Reshaping a minibinder for squid S-crystallin SL20-1

Our starting design is a 65-residue minibinder with three helices, two of which lie against the GST C-terminal domain of S-crystallin SL20-1 from the squid Nototodarus sloanii. Every structure and effect we discuss comes from a structure prediction model, and real binding could differ.

Here is the target: NNMDMFRIDYICDCFYEILHDYMRYFHTKNGRFMQGSGTDMSPDMDPTQMTSYIQNRYLDTCRRILSFLERTLEMRNGGKEFFMGDQMMLCDMMCYCCLENPMLEDQTTFNNFPKLMSLWKRVASHPKITPYLKKRNNTNW

Here is the starting binder: DFPYFRFDDDDRDFFDFFRPLFPLFRWARDNGDDDLFDFLERFLRRFSEFYGEDFVDYILDRIRS

The predicted pose of the binder on its target:
């Protein structure tokens, strides 16, 4: 229904916000500045201060958004299924793909969100997804 | 003051950053799920403000091949 569609979109936007902040942290710590945005950089900051500032923004976004999503998942079905019920939906897929690189970077960021991490694993093992994960691992560029 | 392709050796890292989307794109293509594919494309294009349209087009071309 229309309310379910709004919730799916809203949850997907939550994962976008996390990935967006992670993107900025990832590239900043690897010695790259994201061009075209002066509002995110202070002329006073050296590269180490800038990396710490961007990292803290990313971690603050994680604490705020993942706490909300963890509670949302738990309230739906005790966190044992998917965001919208017993069927995997777009927002569950976005949980998987948006958090994969952050998880590989540092699992401890997600220590307080065990139901989301169980969901992540549930999507990663879903029959719809696993053949394409196997194929991705065997693909060369 | 831009653009993404000034960092050609680093463009692989940007490509690898989006690699987690590839299983979903490929599933959508194989199953004719145009709504999922369009969503994933729109999601990816939200990053064009940071990477540029040429880089996003490059990613999509790799996914489609």
């Amino acid at each position: 229904n229309n309310m379910d569609m709004f919730r799916i979109d809203y949850i997907c936007d939550c994962f976008y916000e996390i990935l967006h902040d992670y993107m900025r942290y990832f590239h900043t710590k690897n010695g790259r500045f994201m061009q075209g945005s002066g509002t995110d950089m202070s002329p006073d900051m050296d590269p180490t201060q800038m990396t710490s500032y961007i990292q803290n923004r990313y971690l603050d976004t994680c604490r705020r958004i993942l706490s909300f999503l963890e509670r949302t998942l738990e309230m739906r079905n005790g966190g044992k299924e998917f965001f919208m019920g017993d069927q995997m939906m777009l927002c569950d897929m976005m949980c998987y793909c948006c958090l994969e690189n952050p998880m590989l970077e540092d699992q401890t960021t997600f220590n307080n969100f065990p139901k989301l991490m169980s969901l992540w694993k549930r999507v990663a093992s879903h029959p719809k997804i696993t053949p394409y994960l196997k194929k991705r691992n065997n693909t060369n560029w | 003051d831009f653009p993404y392709f000034r960092f050609d050796d680093d463009d692989r890292d940007f490509f690898d950053f989006f690699r987690p989307l590839f299983p979903l794109f490929r599933w959508a293509r194989d199953n004719g799920d145009d709504d999922l594919f369009d969503f994933l494309e729109r999601f990816l294009r939200r990053f064009s403000e940071f990477y540029g349209e040429d880089f996003v087009d490059y990613i999509l071309d790799r996914i489609r091949s």

The binder's first helix runs from the target's Arg32 and His27, past Cys97, to Tyr132 and Arg136. Its second helix covers the target's Tyr16, Leu19, Met23 and Met94. Each candidate makes one or more swaps in the binder, starting from the best design so far, and is compared with that design.

1. We begin with Phe14Gln + Pro23Tyr + Phe39Ile. Phe14 rests against the target's His27 and Arg32, Pro23 against its Tyr132, Leu133 and Arg136, and Phe39 against its Cys12, Leu90 and Met94. The predicted loss is large, and the model cannot place the binder reliably. Two aromatic rings are gone and a bulky one replaces a compact proline, so any of the three could be responsible.

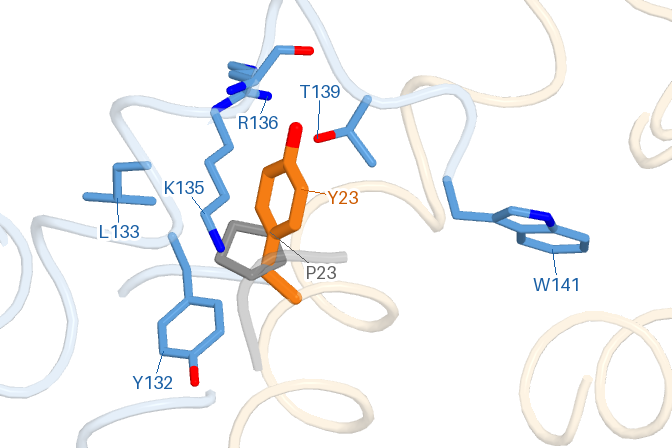
Pro23Tyr near the target's Tyr132, Leu133 and Arg136, with the old side chain gray, the new one orange and target residues blue. Only one of the repeated predictions is pictured each time, with dashes for its possible hydrogen bonds; some don't hold up in repeat predictions, and the text doesn't count them.

2. Next comes Phe7Gly + Leu40Val + Phe50Asn. Phe7, in a loop, has no lasting contact with the target, Leu40 grazes its Met94, and Phe50 lies against its His20 and Met23. This is predicted to diminish binding sharply, leaving the binder's position uncertain. All three swaps remove hydrophobic bulk, which could cost the binder's own fold as well as the interface.

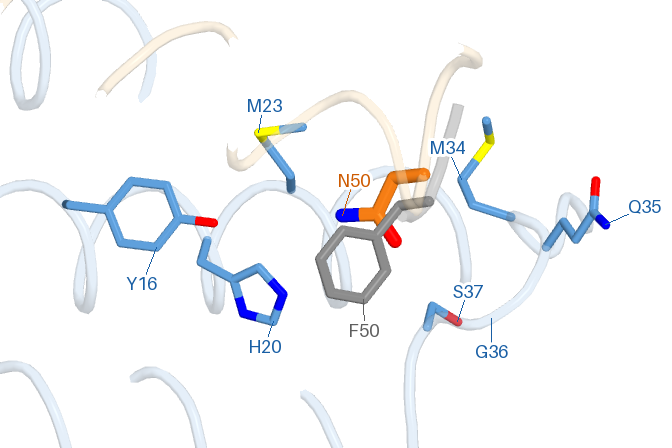
Phe50Asn near the target's His20, Met23 and Met34.

3. Leu36Ile changes a second-helix residue that just brushes the target's Leu90. The swap is predicted to be advantageous, and we carry it forward in the best design so far. Isoleucine brushes Leu90 just as lightly, so the contacts do not explain the gain.

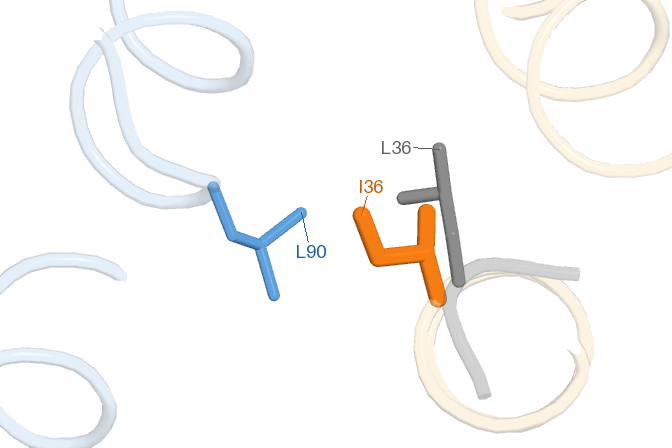
Leu36Ile beside the target's Leu90.

4. Now take Pro3Leu + Glu49Leu + Tyr51Trp. Pro3 skims the target's Met34, Gln35 and Gly36, and Glu49 has no regular partner there. Tyr51 leans on the target's Met23 and His27 and hydrogen-bonds to that histidine. The combination is predicted to be very damaging, with no dependable binding arrangement. Tryptophan is bulkier and lacks tyrosine's hydroxyl, making it a plausible cause, though it is not tested alone.

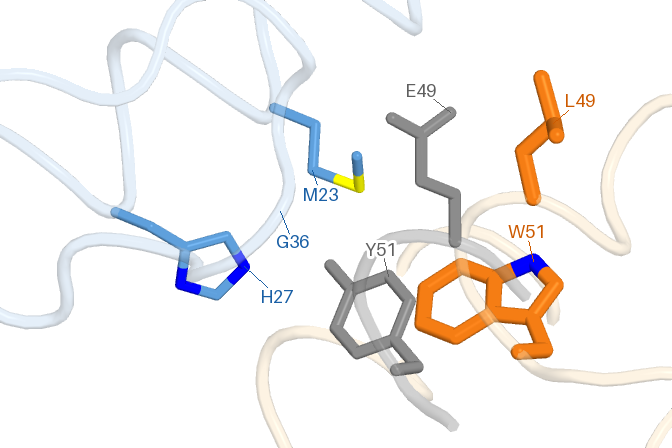
Tyr51Trp and Glu49Leu, with the target's Met23, His27 and Gly36.

5. Pro3Asn alters the same loop proline, with its glancing contacts to the target's Met34, Gln35 and Gly36. It is predicted to be tolerated, with no real gain, and is not kept. Asparagine only grazes Gln35, suggesting that the proline's contacts contribute little.

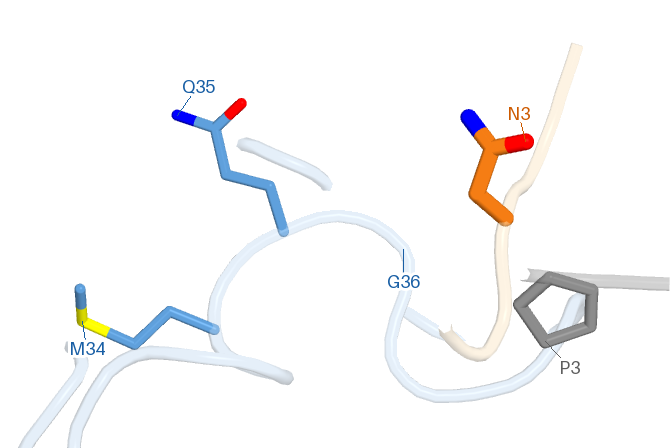
Pro3Asn near the target's Met34, Gln35 and Gly36.

6. Phe2Tyr adds a hydroxyl to a loop residue that has no consistent hold on the target. The swap is predicted to be harmless but no improvement, so we leave it behind. Tyrosine finds no partner either, and a new contact between the binder's Phe50 and the target's Ser37 makes no evident difference.

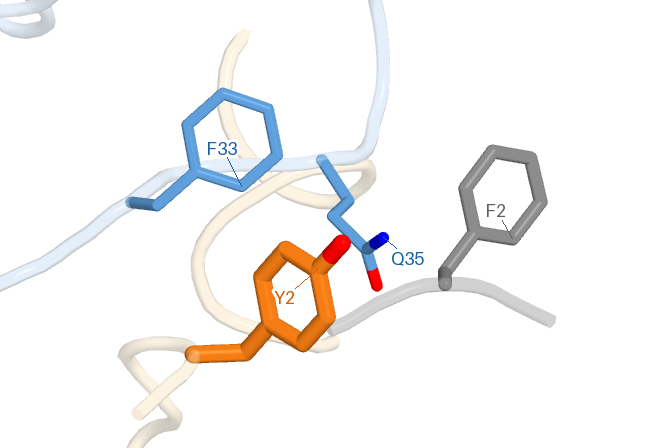
Phe2Tyr near the target's Phe33 and Gln35, with the old binder overlaid on the new pose.

7. Asp16Lys reverses a charge on the first helix, where Asp16 makes a backbone hydrogen bond with the target's Asn101. The result is a predicted loss. That bond survives, but the binder's Phe17 leaves the target's Leu19 while its Phe18 meets the target's Met23. The helix may be settling differently, or lysine may be less welcome near the binder's own Arg19.

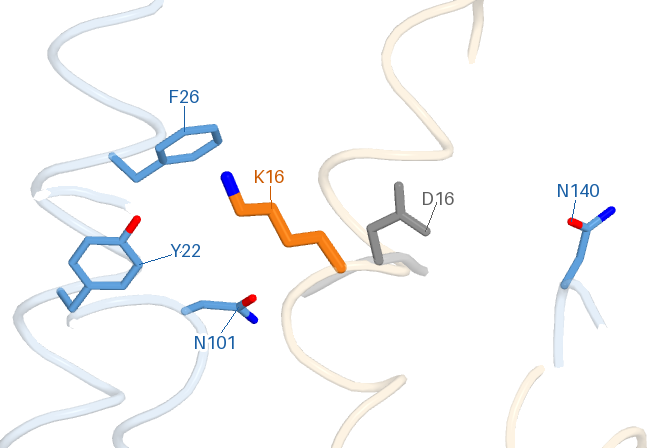
Asp16Lys among the target's Tyr22, Phe26, Asn101 and Asn140.

8. In Trp27Asp, we replace a first-helix ring that lies against the target's Met93, Lys128 and Tyr132. This is predicted to be severely harmful, and no reliable complex emerges. With only one swap, we can assign the effect to this position. A short, charged aspartate probably cannot replace the broad nonpolar surface that tryptophan offers, even with a target lysine nearby.

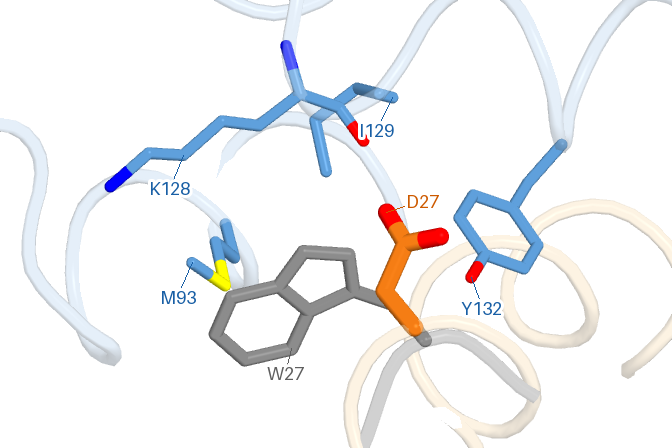
Trp27Asp near the target's Met93, Lys128 and Tyr132, with the variant overlaid on the earlier pose.

9. Consider Pro23Val + Arg26Gln + Phe43Tyr. Pro23 nestles against the target's Tyr132, Leu133 and Arg136, while Arg26 touches Tyr132 and hydrogen-bonds to the backbone of the target's Trp141. Phe43 sits among the target's Tyr16, Leu19, Met94 and Cys98. Predicted binding falls steeply, and the placement becomes unreliable. A hydroxyl may fit poorly in that greasy pocket, but this is also another candidate lacking Pro23, and we cannot separate the causes.

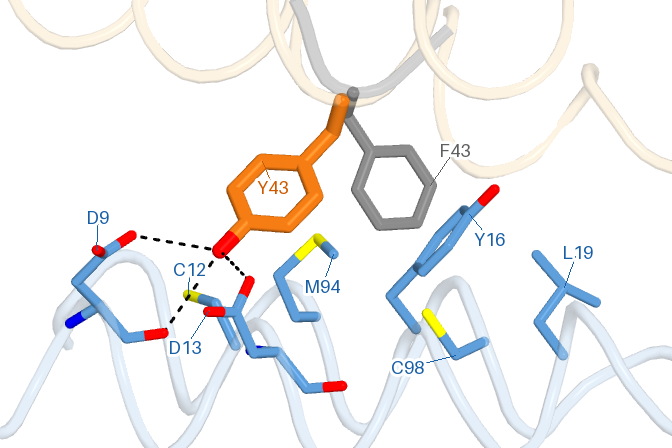
Phe43Tyr among the target's Tyr16, Leu19, Met94 and Cys98.

10. We turn to Asp11Pro + Phe43Glu + Arg46Ala. Asp11 forms a salt bridge with the target's Arg32, and Phe43 fills the pocket we just saw. Arg46 pairs with the target's Asp13 and lies along its Tyr16. Together the swaps are predicted to be highly damaging, and the model finds no trustworthy fit. Burying a charge, removing salt bridges and putting proline in a helix could each contribute.

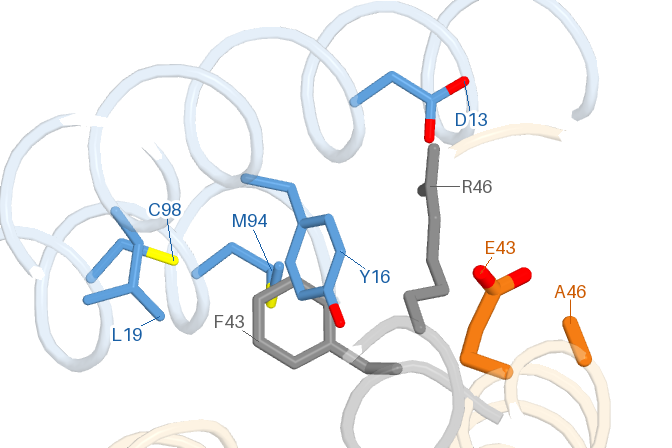
Phe43Glu and Arg46Ala, with the target's Asp13, Tyr16, Leu19 and Met94.

11. The next candidate is Phe22Trp + Phe47Met + Arg62Ala. Phe22 and the third helix's Arg62 both touch the target's Trp141, while Phe47 covers its Tyr16, Leu19 and Met23. We see a large predicted loss, with no well-defined complex. Flexible methionine may be a poor substitute for a flat ring, although the surroundings of Trp141 change too.

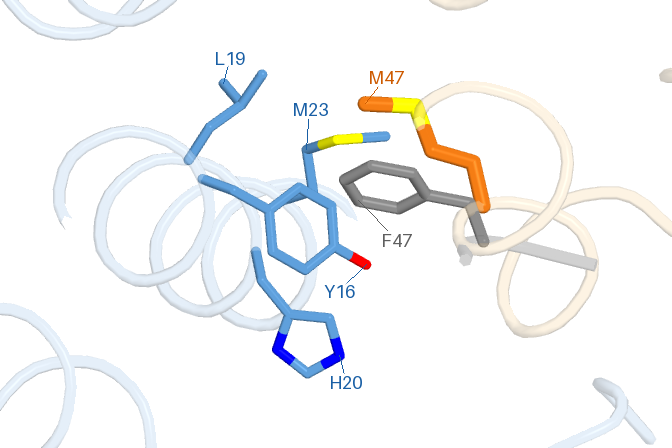
Phe47Met near the target's Tyr16, Leu19, His20 and Met23.

12. Asp11Asn + Phe47Leu + Ile59Val makes three chemically conservative swaps. Asp11 pairs with the target's Arg32, Phe47 meets its Tyr16, Leu19 and Met23, and Ile59 makes no sustained contact. This is predicted to diminish binding greatly, and the binder's placement is again in doubt. Being hydrophobic may not be enough at position 47, though the lost charge or a loosened third helix could also matter.

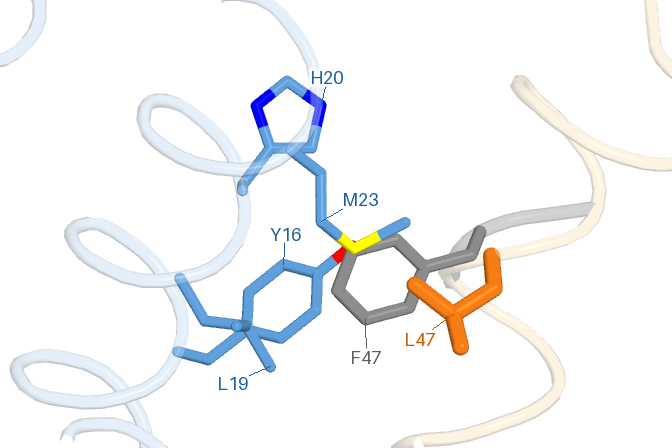
Phe47Leu near the target's Tyr16, Leu19, His20 and Met23.

13. Asp30Glu lengthens a first-helix side chain that touches and hydrogen-bonds to the target's Tyr132. The swap is predicted to be harmful. Glutamate keeps both interactions and adds a salt bridge to the target's Lys135, but the binder's Arg26 now lies against that lysine too. Repulsion between the positive charges may outweigh the new bridge.

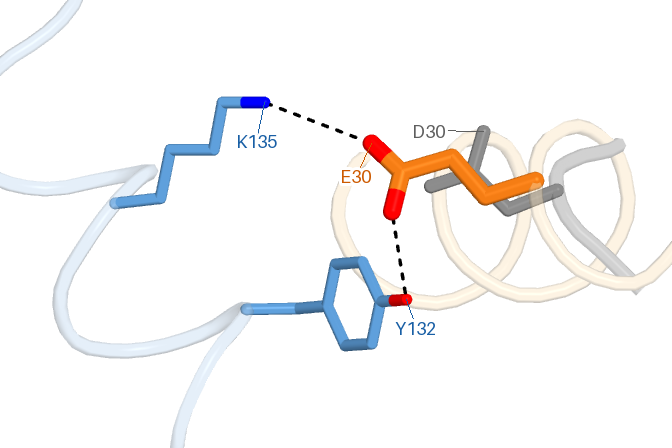
Asp30Glu beside the target's Tyr132 and Lys135.

14. Asp13Asn removes the charge from the binder's Asp13, which rests against the target's Phe26. This is predicted to diminish binding. Asparagine keeps no persistent contact with the target. Since the shapes are so similar, charge is the likely difference, perhaps through attraction to the target's nearby Arg32.

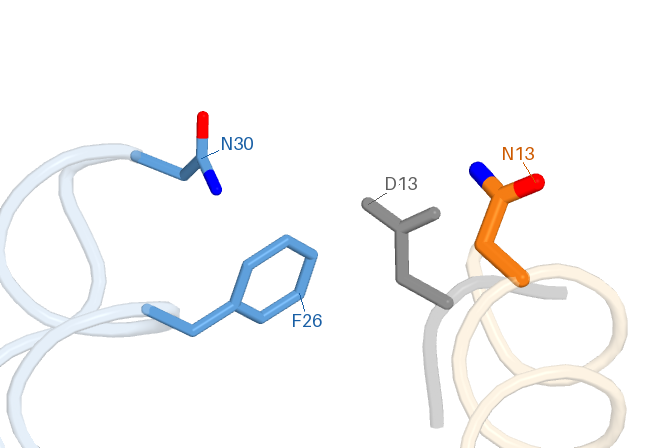
Asp13Asn near the target's Phe26 and Asn30.

15. Then we have Arg46Asn + Phe47Pro + Arg62Gln. Arg46 engages the target's Asp13 and Tyr16, Phe47 its Tyr16, Leu19 and Met23, and Arg62 its Trp141. The trio is predicted to be severely damaging, and the model cannot settle on a complex. Proline probably distorts the second helix as well as removing a ring, but both arginines go at the same time.

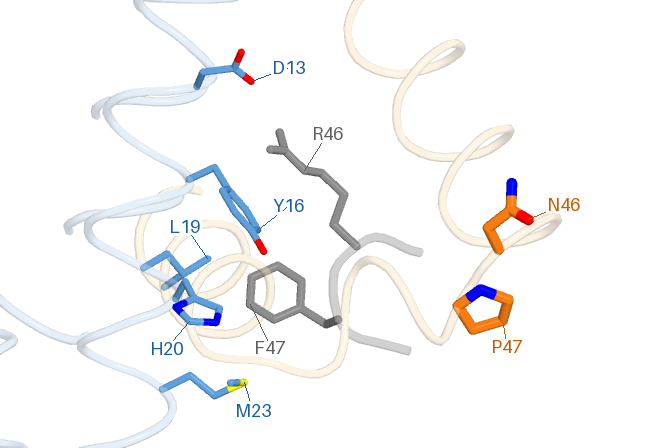
Phe47Pro and Arg46Asn near the target's Asp13, Tyr16, Leu19 and Met23, with the variant overlaid on the earlier pose.

16. Now comes Pro3Asn + Phe15Leu + Ile63Met. Pro3 skims the target's Met34, Gln35 and Gly36. Ile63 has no stable target contact, and neither, by now, does Phe15, which touched the target's Trp141 at the start. The set is predicted to boost binding, and all three swaps join Leu36Ile in the best design so far. Asn3 makes no lasting contact, but Leu15 and Met63 both reach Trp141. Elsewhere, the binder's Asp10 regains its salt bridge to the target's Arg32, its Arg19 gains a backbone hydrogen bond with the target's Arg136, and its Pro20 meets the target's Asn101. Pro3Asn alone was neutral, so closer packing around Trp141 is the likelier explanation, though neither of the other swaps is isolated.

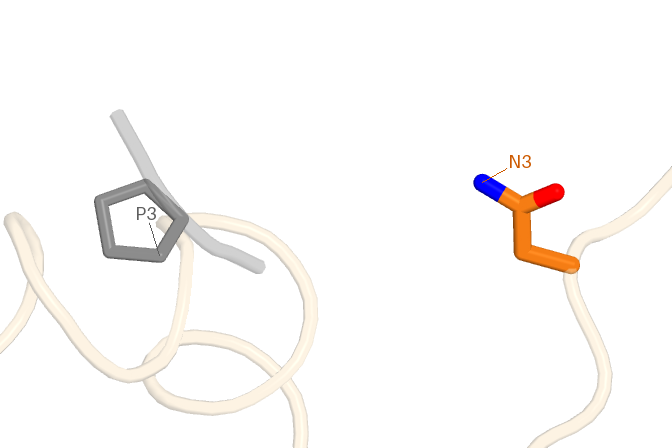
Pro3Asn with the old binder overlaid on the new pose, and no target residue close enough to draw.

17. We revisit Phe2Tyr on this new background, where Phe2 still has no regular target partner. Predicted binding is essentially unchanged, and the swap is not adopted. Tyrosine also stays free of the target. The backbone hydrogen bond between the binder's Arg19 and the target's Arg136 disappears, so that bond may count for little.

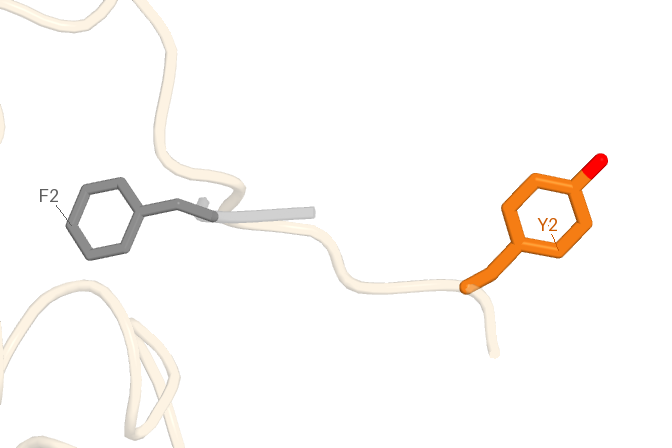
Phe2Tyr with the old binder overlaid on the new pose, and no target residue close enough to draw.

18. Phe50Asp puts a charge in place of a ring that now touches the target's Met23, His27 and Met34. This brings a predicted loss. Aspartate still touches Met23, hydrogen-bonds to the target's His20 and pairs with its Arg24. However, the binder's Asp10 trades its salt bridge for a backbone hydrogen bond, and its Asp16 and Arg19 each lose a backbone bond to the target. The new polar contacts apparently cannot repay the lost packing and these shifts.

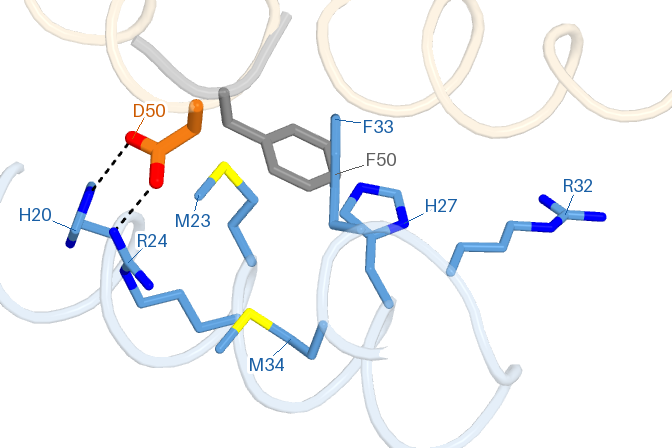
Phe50Asp among the target's His20, Met23, Arg24, His27 and Met34.

19. Here we try Leu21Phe + Arg26His + Phe50Asp. Leu21 touches the target's Cys97, Arg26 its Tyr132, and Phe50 its Met23, His27 and Met34. The combination is predicted to be harmful. Phe21 reaches the target's Leu19 and Met94 as well as Cys97, His26 keeps Tyr132, and Asp50 repeats the contacts we just saw. The binder's Asp10 again loses its salt bridge. Phe50Asp was unfavorable alone and may account for the result, leaving the other swaps unresolved.

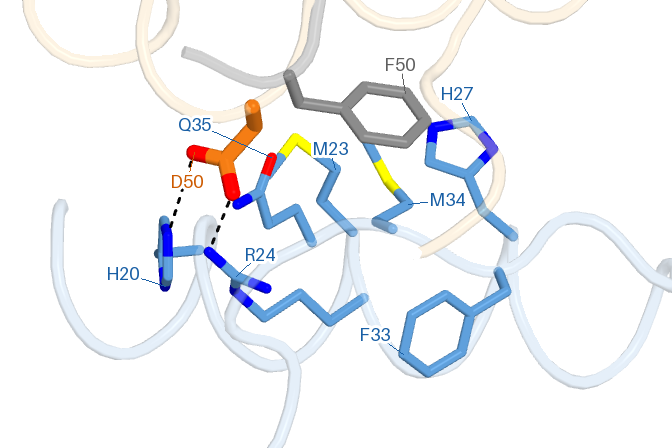
Phe50Asp near the target's His20, Met23, Arg24 and His27.

The best design overall is candidate 16, carrying Pro3Asn + Phe15Leu + Leu36Ile + Ile63Met. It is predicted to bind better than the start, and its interface is modelled with confidence.

Its sequence is: DFNYFRFDDDDRDFLDFFRPLFPLFRWARDNGDDDIFDFLERFLRRFSEFYGEDFVDYILDRMRS

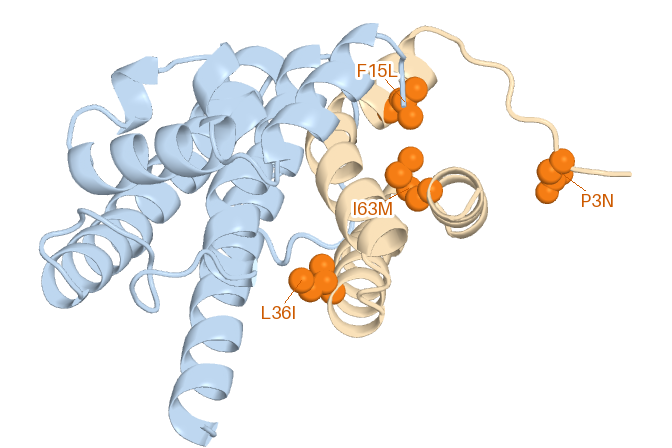
The final complex, with the target pale blue, the binder pale orange and side chains that differ from the start as orange spheres.

So what does this target want? The predictions favor a broad hydrophobic face, rich in aromatic rings. On the binder's first helix, Trp27 has the clearest support, covering the target's Met93, Lys128 and Tyr132, with compact Pro23 nearby and Phe14 and Phe17 farther back. On the second, Phe39, Phe43, Phe47, Phe50 and Tyr51 span the target's surface from Leu90 and Met94 to Met23 and His27. Of these, only Phe50 is changed alone, so the case for the others is less direct.

Around that face, the predictions favor aspartates at binder positions 13, 16 and 30, and the final model pairs the binder's Asp10 and Arg46 with the target's Arg32 and Asp13. They also favor isoleucine at 36, for no obvious reason, and probably flexible nonpolar side chains at 15 and 63 against the target's Trp141. Binder positions 2 and 3 appear to allow some variation. The predictions argue against trading interface rings for small or charged side chains, against new prolines within helices, and against assuming that an added salt bridge repays what it disturbs.